Client: The target is dihydrofolate reductase from Actinomycetes: MTEIGLVWAEARGGVIGSDGGMPWHVPEDLAHFRAVTGSSDVVMGRRTWESLPPRFRPLPGRRNIVVTGTDTWSAEGAERATSFDDALSRAESDTVWVIGGGRLYADAIHRADVVELTRLDVAVEGDTFAPSIEGWRRDAVDPAEEWHTSRTGIRYRFETYRRRED

The starting design is a 70-residue minibinder: HELTKEEVKEKAAKLLEMFADELEKTGDYDKAYKKIQNTKPFKENKKVRNLFRMKLYFFLLYYLDAKVLQ

Folding the sequences together gives this model.
């Protein structure tokens, strides 16, 4: 049975993006993203796929499943899915990871089993926001107390959320 | 003059090329990033700056994964 995970980084107020870009620079989150997704299938929206520079897509070592309703859309290295349900039907890894963007997170959160969240202690302006995880249980936090400090000065921590049983 | 989406993409891509060139030349990540921070497009245009940061994140991810997978 396939597990459904969502992974994102968010600033204060739940900001996850601005104009298709990243309004912070926290390179340490890169290692976390790699560790979380591993070689698992990744699911993303078309806009997120298009935000990857052409020579750096697909994300290596992973099947890249792109959700778009546009019938004529195709891209080398991507598997097209017409909906999130279609993406799930195509997934073959034990856990499938949704990597963005905001609309896809909002759709997927209702079915998600786990959220791997990087919390950034920074205030930035943005136009894309994380979905609510109200009622979810925080199962892990790294570090256990306080924050990591990025080489860029931004404080951050990694949090794992799971649904409460029953 | 407000930049079009295409101009923003072009400028962000050029900043990434400049970063990669400087990183190759000096081997110094922080100096390469500082050089980009000092450019007019980075300083003056939020959309270019944020798109560059997104591109840089996935550039680094791809670079590390390519080394590991090879």
């Amino acid at each position: 049975m396939t597990e459904i995970g969502l992974v994102w980084a968010e600033a204060r107020g739940g900001v996850i993006g601005s104009d298709g870009g990243m309004p912070w620079h926290v390179p340490e989150d890169l290692a976390h993203f790699r560790a979380v997704t591993g070689s698992s299938d990744v699911v993303m929206g078309r806009r997120t796929w298009e935000s990857l520079p052409p020579r750096f897509r697909p994300l290596p070592g992973r099947r890249n499943i792109v959700v778009t309703g546009t019938d004529t859309w195709s891209a080398e290295g991507a598997e097209r899915a017409t909906s999130f349900d279609d993406a799930l039907s195509r997934a073959e890894s034990d856990t499938v990871w949704v990597i963005g963007g905001g609309r896809l997170y909002a759709d997927a959160i209702h079915r998600a089993d786990v959220v791997e969240l990087t919390r950034l202690d920074v205030a930035v302006e943005g136009d894309t926001f994380a979905p609510s995880i109200e009622g979810w249980r925080r199962d892990a936090v790294d570090p256990a107390e306080e924050w990591h400090t990025s080489r860029t000065g931004i404080r951050y921590r990694f949090e794992t959320y799971r649904r409460r049983e029953d | 003059h407000e930049l079009t989406k295409e101009e923003v993409k072009e400028k962000a891509a050029k900043l990434l090329e400049m970063f990669a060139d400087e990183l190759e030349k000096t081997g110094d990540y922080d100096k390469a990033y500082k050089k980009i921070q000092n450019t007019k497009p980075f300083k003056e245009n939020k959309k270019v700056r944020n798109l560059f940061r997104m591109k840089l994140y996935f550039f680094l991810l791809y670079y590390l994964d390519a080394k590991v997978l090879q």

Where do they meet?

Consultant: The binder's fourth helix lies across the target's Met22, Leu30, Phe33, Leu52 and Phe56, a hydrophobic surface bordered by Arg34 and Arg62. Its second helix reaches the target's His25 and Arg151. All structures and binding outcomes here are computed, with none measured in a lab.

Client: Each round changes the best design so far. What does Asp30→Tyr do in the binder's second helix?

Consultant: Predicted binding is about the same, so the starting design stays. A salt bridge to the target's Arg151 becomes a glancing contact, suggesting that this charge pair is dispensable.

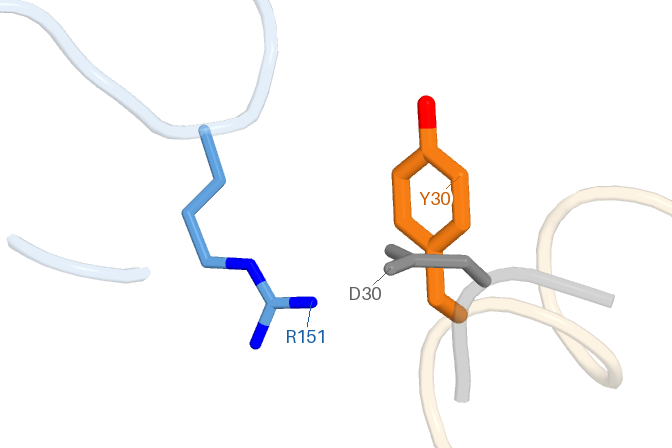
Asp30→Tyr beside target Arg151, with the old side chain gray, the new one orange and target residues blue. Each close-up shows one of several predicted models, with close polar atoms joined by dashes; some don't hold up in repeat predictions, and the text doesn't count them.

Client: And Arg53→Lys with Phe58→Asn?

Consultant: A large predicted loss, and both are dropped. Arg53 lies against the target's Met22 and Trp24, and Phe58 against its Leu52 and Leu59, but the variant cannot be placed reliably. A polar amide may suit those leucines poorly, though neither change is isolated.

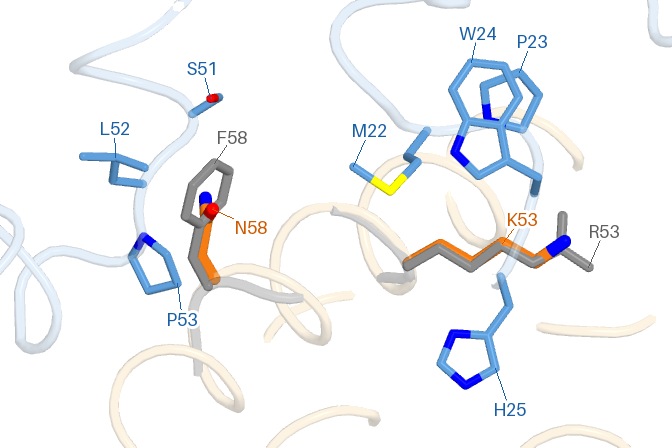
Arg53→Lys and Phe58→Asn, laid onto the earlier pose, near target Met22, Trp24 and Leu52.

Client: What about Lys55→Met in the fourth helix?

Consultant: It is computed to be favorable and is carried forward. Lysine rests on the target's Pro53, whereas methionine only grazes its Ser51. The binder's Glu17 also gains a salt bridge to target Arg55, so the benefit of removing the positive charge may be indirect.

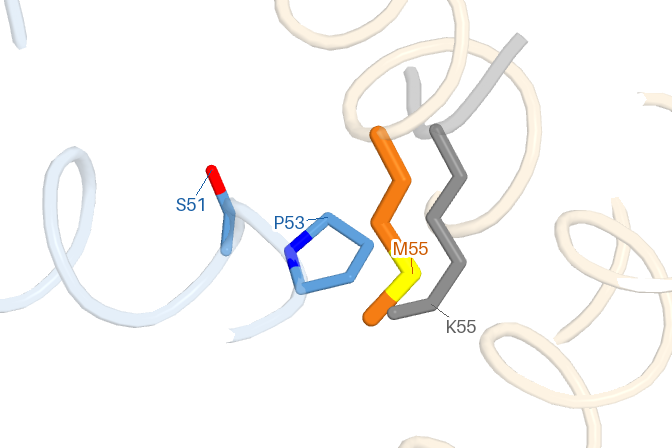
Lys55→Met near target Ser51 and Pro53.

Client: Leu56→Glu together with Leu69→Met?

Consultant: The pair is computed to be neutral and is not kept. Either residue at 56 just brushes the target's His25, and neither at 69 holds a steady contact. Binder Leu61 picks up target Arg62 without evident benefit.

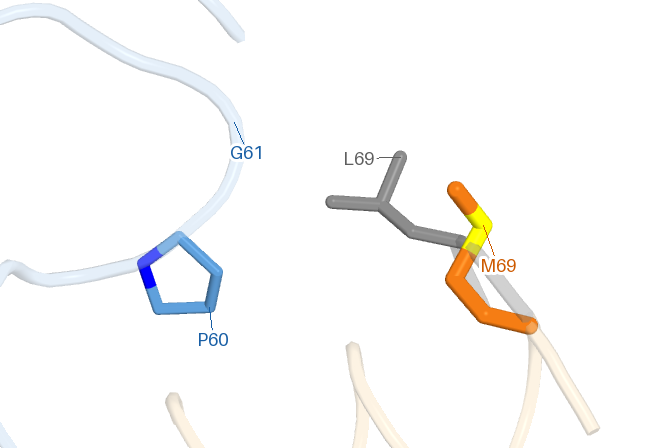
Leu69→Met with target Pro60 and Gly61.

Client: How do Arg53→Asn and Asp65→Glu fare?

Consultant: Predicted binding holds level, so neither is adopted. Asn53 adds hydrogen bonds to the backbone of target Met22 and Trp24, and Glu65 preserves the salt bridges to target Arg34 and Arg62. Losses elsewhere, including the binder's Glu17 salt bridge, may offset the new bonds.

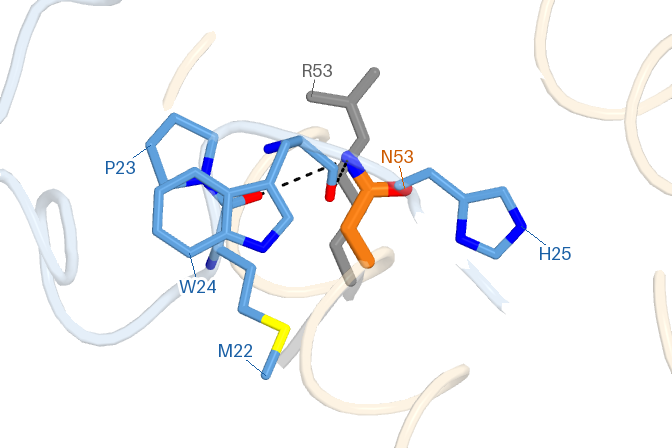
Arg53→Asn beside target Met22 and Trp24.

Client: Tyr33→Ser with Leu64→Gln?

Consultant: They are predicted to destabilize the complex and are set aside. The small serine loses tyrosine's packing on the target's His25. Leu64 sits against target Leu30 and Arg34, while glutamine only skims that arginine. Either loss could be responsible.

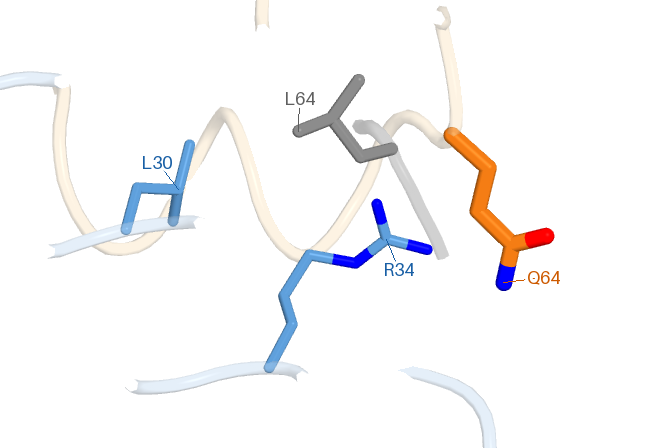
Leu64→Gln near target Leu30 and Arg34.

Client: What comes of Asp30→Leu and Phe59→Val?

Consultant: No appreciable predicted difference, and the best design so far stands. Leucine trades the salt bridge with target Arg151 for packing, and valine still reaches target Phe56. The binder's Glu17 salt bridge disappears, but the nonpolar contacts seem to suffice.

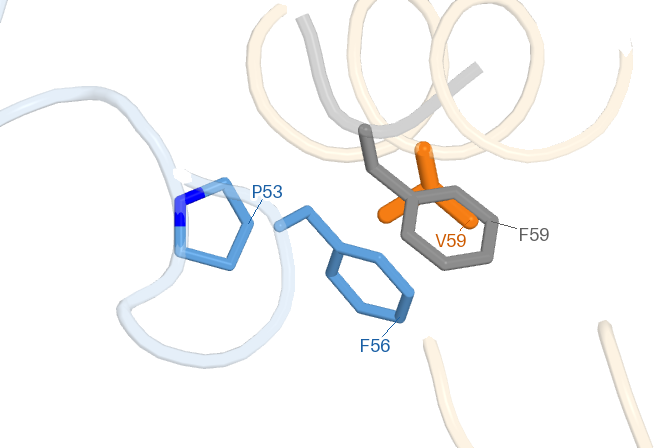
Phe59→Val near target Pro53 and Phe56.

Client: And Asp30→Trp with Leu60→Phe?

Consultant: A large predicted gain, so both join Met55. Tryptophan gives up the salt bridge and spreads across the target's His25, Pro27, Arg151 and Thr152. Phe60 retains contact with target Leu30 and adds a backbone hydrogen bond to target Arg34. The binder's first helix also gains contacts with the target's Glu50, Pro53 and Phe56. The larger rings may seat the whole binder better, but neither can take the credit alone.

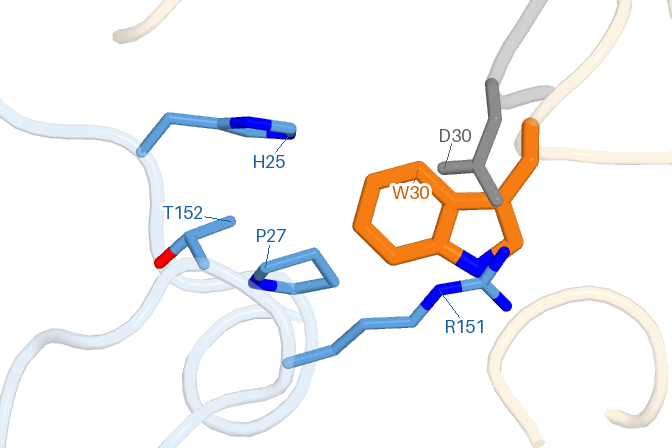
Asp30→Trp with target His25, Pro27, Arg151 and Thr152.

Client: Glu17→Asp plus Leu69→Phe?

Consultant: This pair is computed to be unfavorable and is dropped. The shorter aspartate keeps the salt bridge to target Arg55 but stops packing against it and neighboring Phe56. In the binder's tail, Leu69 now rests on target Leu30 and Ala31, contacts that phenylalanine loses. Reach and shape may both matter.

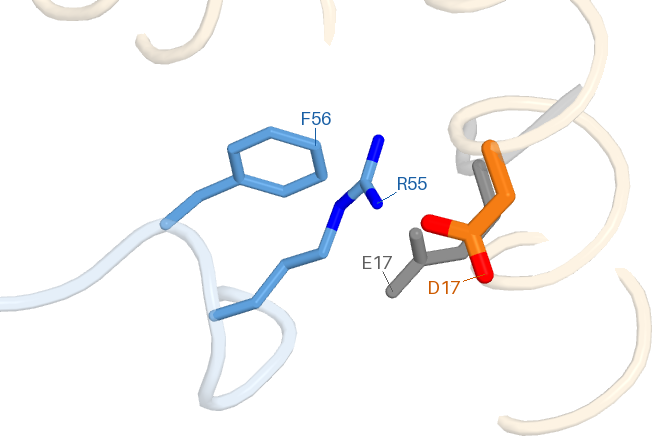
Glu17→Asp beside target Arg55 and Phe56.

Client: What happens with Tyr57→Val and Ala66→Glu?

Consultant: They are predicted to destabilize the complex severely, and neither is kept. Tyr57 fits among the target's Met22, Leu30 and Phe33 and hydrogen-bonds to its Trp24 and Asp29, while Ala66 touches target Arg34. The variant has no dependable pose. Valine lacks both ring and hydroxyl, making it the likelier cause, though this round cannot separate the changes.

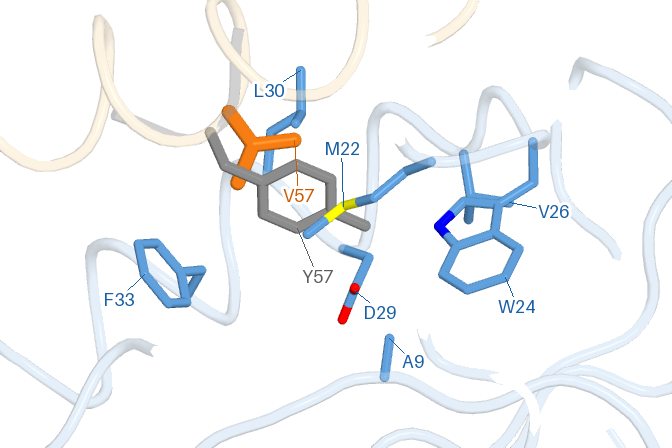
Tyr57→Val, laid onto the earlier pose, among target Met22, Trp24, Asp29, Leu30 and Phe33.

Client: Trp30→Asp with Leu64→Lys?

Consultant: The pair is predicted to stabilize the complex, so the best design so far carries Met55, Phe60 and Lys64, with Asp30 restored. Tryptophan's broad packing reverts to a salt bridge with target Arg151, and position 64 keeps its backbone hydrogen bond to target Arg34. These contacts do not explain the gain, but tryptophan is evidently not required.

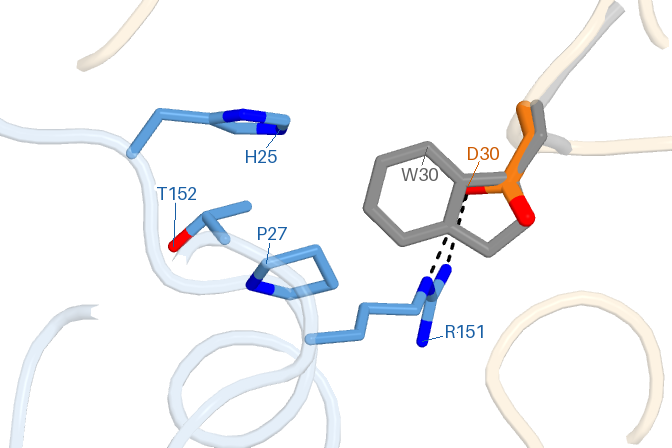
Trp30→Asp with target His25, Pro27, Arg151 and Thr152.

Client: How about Met54→Leu and Phe58→Leu?

Consultant: The prediction hardly moves, and neither is retained. Leu54 covers the target's Gly21 and Met22 as methionine does. Leu58 keeps target Thr48 and Leu52 while losing Phe33 and Ile99, so a smaller hydrophobic residue appears adequate.

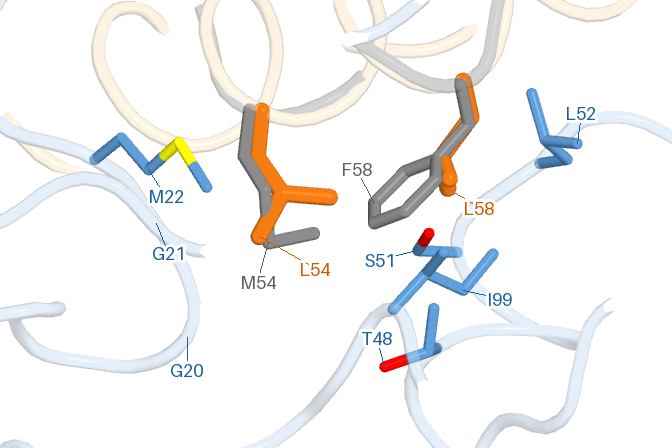
Met54→Leu and Phe58→Leu near target Gly21, Met22, Thr48 and Leu52.

Client: Leu69→Tyr on its own?

Consultant: A predicted loss, so leucine stays. Tyrosine still meets target Leu30 and Ala31 and adds a backbone hydrogen bond with target Arg151, but binder Leu61 loses its backbone bond to target Arg62. Accommodating the ring may disturb the end of the fourth helix.

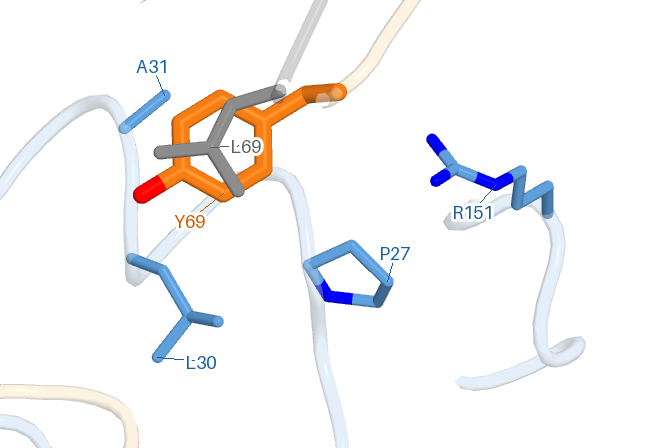
Leu69→Tyr near target Leu30, Ala31 and Arg151.

Client: And Phe58→Thr?

Consultant: It is computed to be about neutral, and phenylalanine remains. Of the ring's target partners, Phe33, Thr48, Leu52 and Ile99, threonine keeps only Leu52. Binder Tyr57 also loses its hydrogen bond to target Trp24, so neither that bond nor the ring at 58 seems essential.

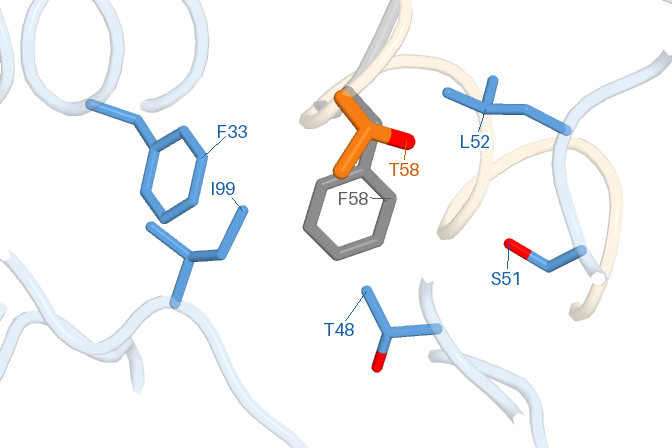
Phe58→Thr among target Phe33, Thr48, Leu52 and Ile99.

Client: Asn50→Phe with Phe58→Val?

Consultant: Predicted binding is essentially unchanged, and neither goes forward. Phe50 adds contact with target Ser18 and preserves the backbone-to-backbone hydrogen bond with target Met22, which needs no particular side chain. Val58 settles against the target's Leu52 and Leu59.

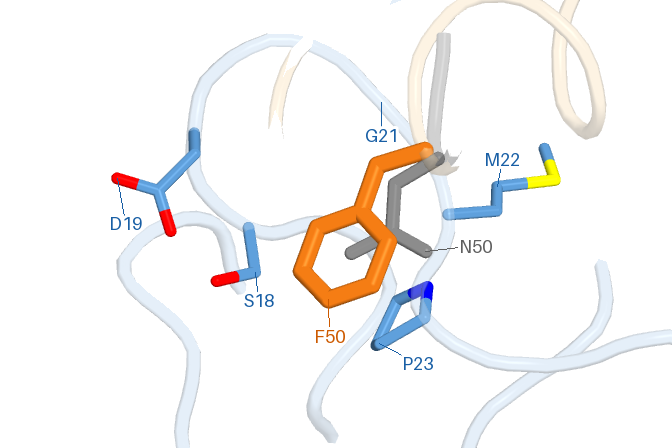
Asn50→Phe beside target Ser18, Gly21, Met22 and Pro23.

Client: What do Tyr57→Phe and Lys64→Leu do?

Consultant: They are computed to be strongly unfavorable and are rejected. Phe57 keeps the ring's packing but, without the hydroxyl, loses the hydrogen bonds to target Trp24 and Asp29. Position 64 loses its backbone bond to target Arg34. Since earlier best designs tolerate Leu64, I suspect mainly the hydroxyl, though both changes may contribute.

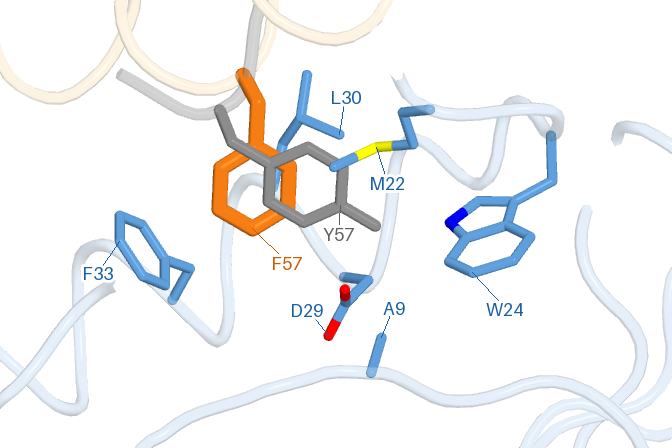
Tyr57→Phe among target Met22, Trp24, Asp29, Leu30 and Phe33.

Client: Tyr63→Val and Leu69→Gln?

Consultant: Together they give a predicted loss and are left out. Val63 maintains the backbone hydrogen bond to target Arg34, although binder Ala66 loses touch with that arginine. Polar Gln69 gives up target Leu30 and Ala31, a plausible but unisolated cause.

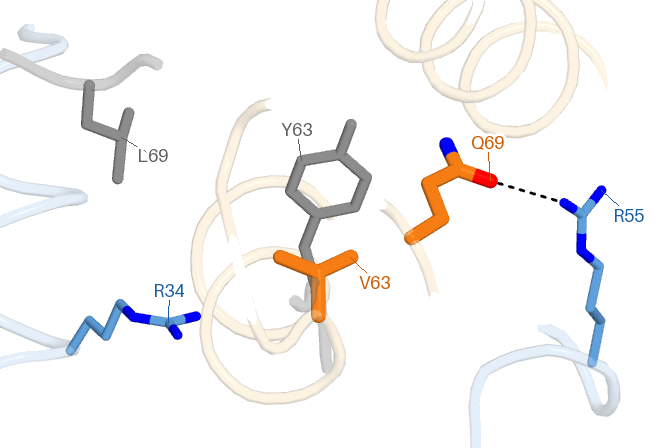
Tyr63→Val and Leu69→Gln, with the old binder laid onto the new pose and target Arg34 and Arg55 drawn.

Client: What about Ala66→Glu alone?

Consultant: It makes little predicted difference, so alanine stays. Glutamate adds a salt bridge to the existing contact with target Arg34, perhaps only repaying the cost of shedding water. This points to Tyr57→Val as the cause of their joint loss, although the surrounding design differs.

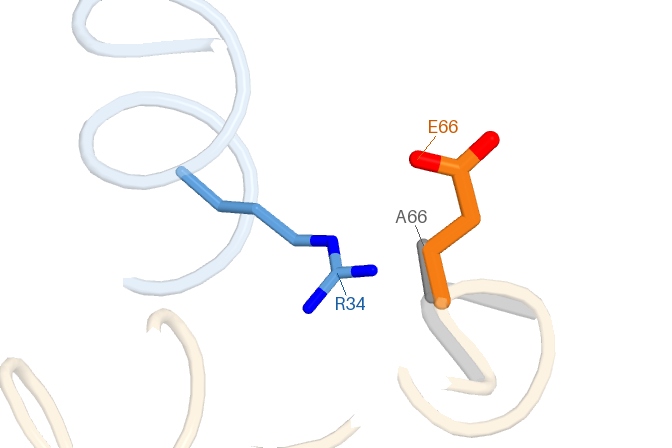
Ala66→Glu beside target Arg34.

Client: And Lys40→Pro?

Consultant: The computed effect is negligible, and lysine is retained. Neither residue makes a lasting target contact from this spot in the third helix. Proline often disrupts helices, but no penalty shows here.

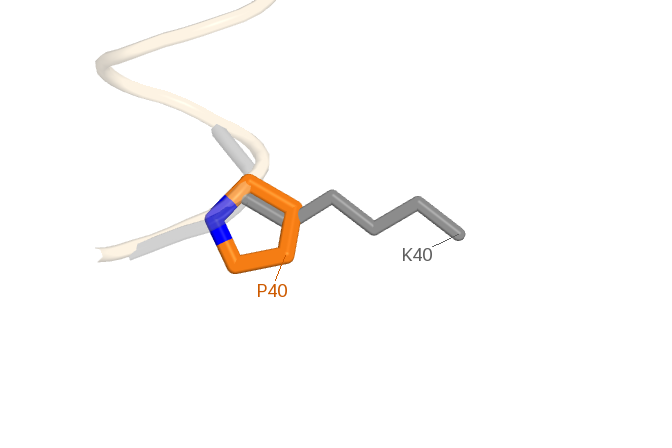
Lys40→Pro, with no target residue close enough to draw.

Client: Which design ranks best overall?

Consultant: The one carrying Lys55→Met, Leu60→Phe and Leu64→Lys: HELTKEEVKEKAAKLLEMFADELEKTGDYDKAYKKIQNTKPFKENKKVRNLFRMMLYFFFLYYKDAKVLQ

It shows a large predicted gain over the start, with a confidently modelled interface.

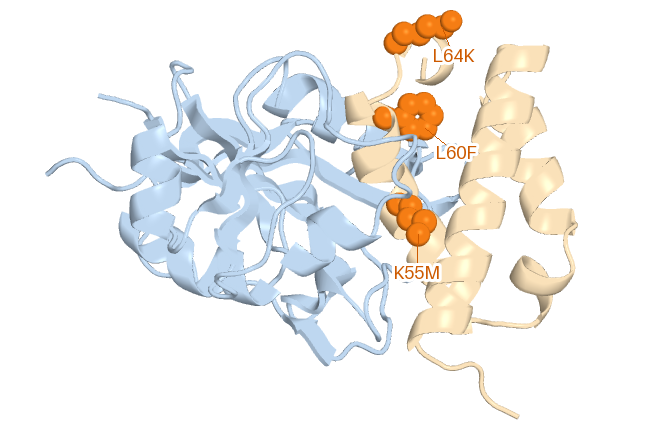
The final complex, with the target pale blue, the binder pale orange and side chains that differ from the start as orange spheres.

Client: So what does this target want from a binder?

Consultant: The predictions favor a hydrophobic helix face built around Tyr57, its ring against the target's Met22, Leu30 and Phe33 and its hydroxyl available to bond with target Asp29. They favor methionine over lysine at 55, and Phe60 together with Lys64, where the binder's backbone engages target Arg34. At the edges, they lean toward a long acidic Glu17 by target Arg55 and Phe56, an aromatic Tyr33 on target His25, and an aliphatic Leu69 on target Leu30 and Ala31, though most of that evidence comes from paired changes.

Binder positions 30, 50, 54 and 59 look more permissive, and 58 accepts leucine, valine or threonine, with asparagine suspect. The predictions argue against replacing Tyr57, putting an aromatic residue or glutamine at 69, or assuming that an extra salt bridge or hydrogen bond will improve the design.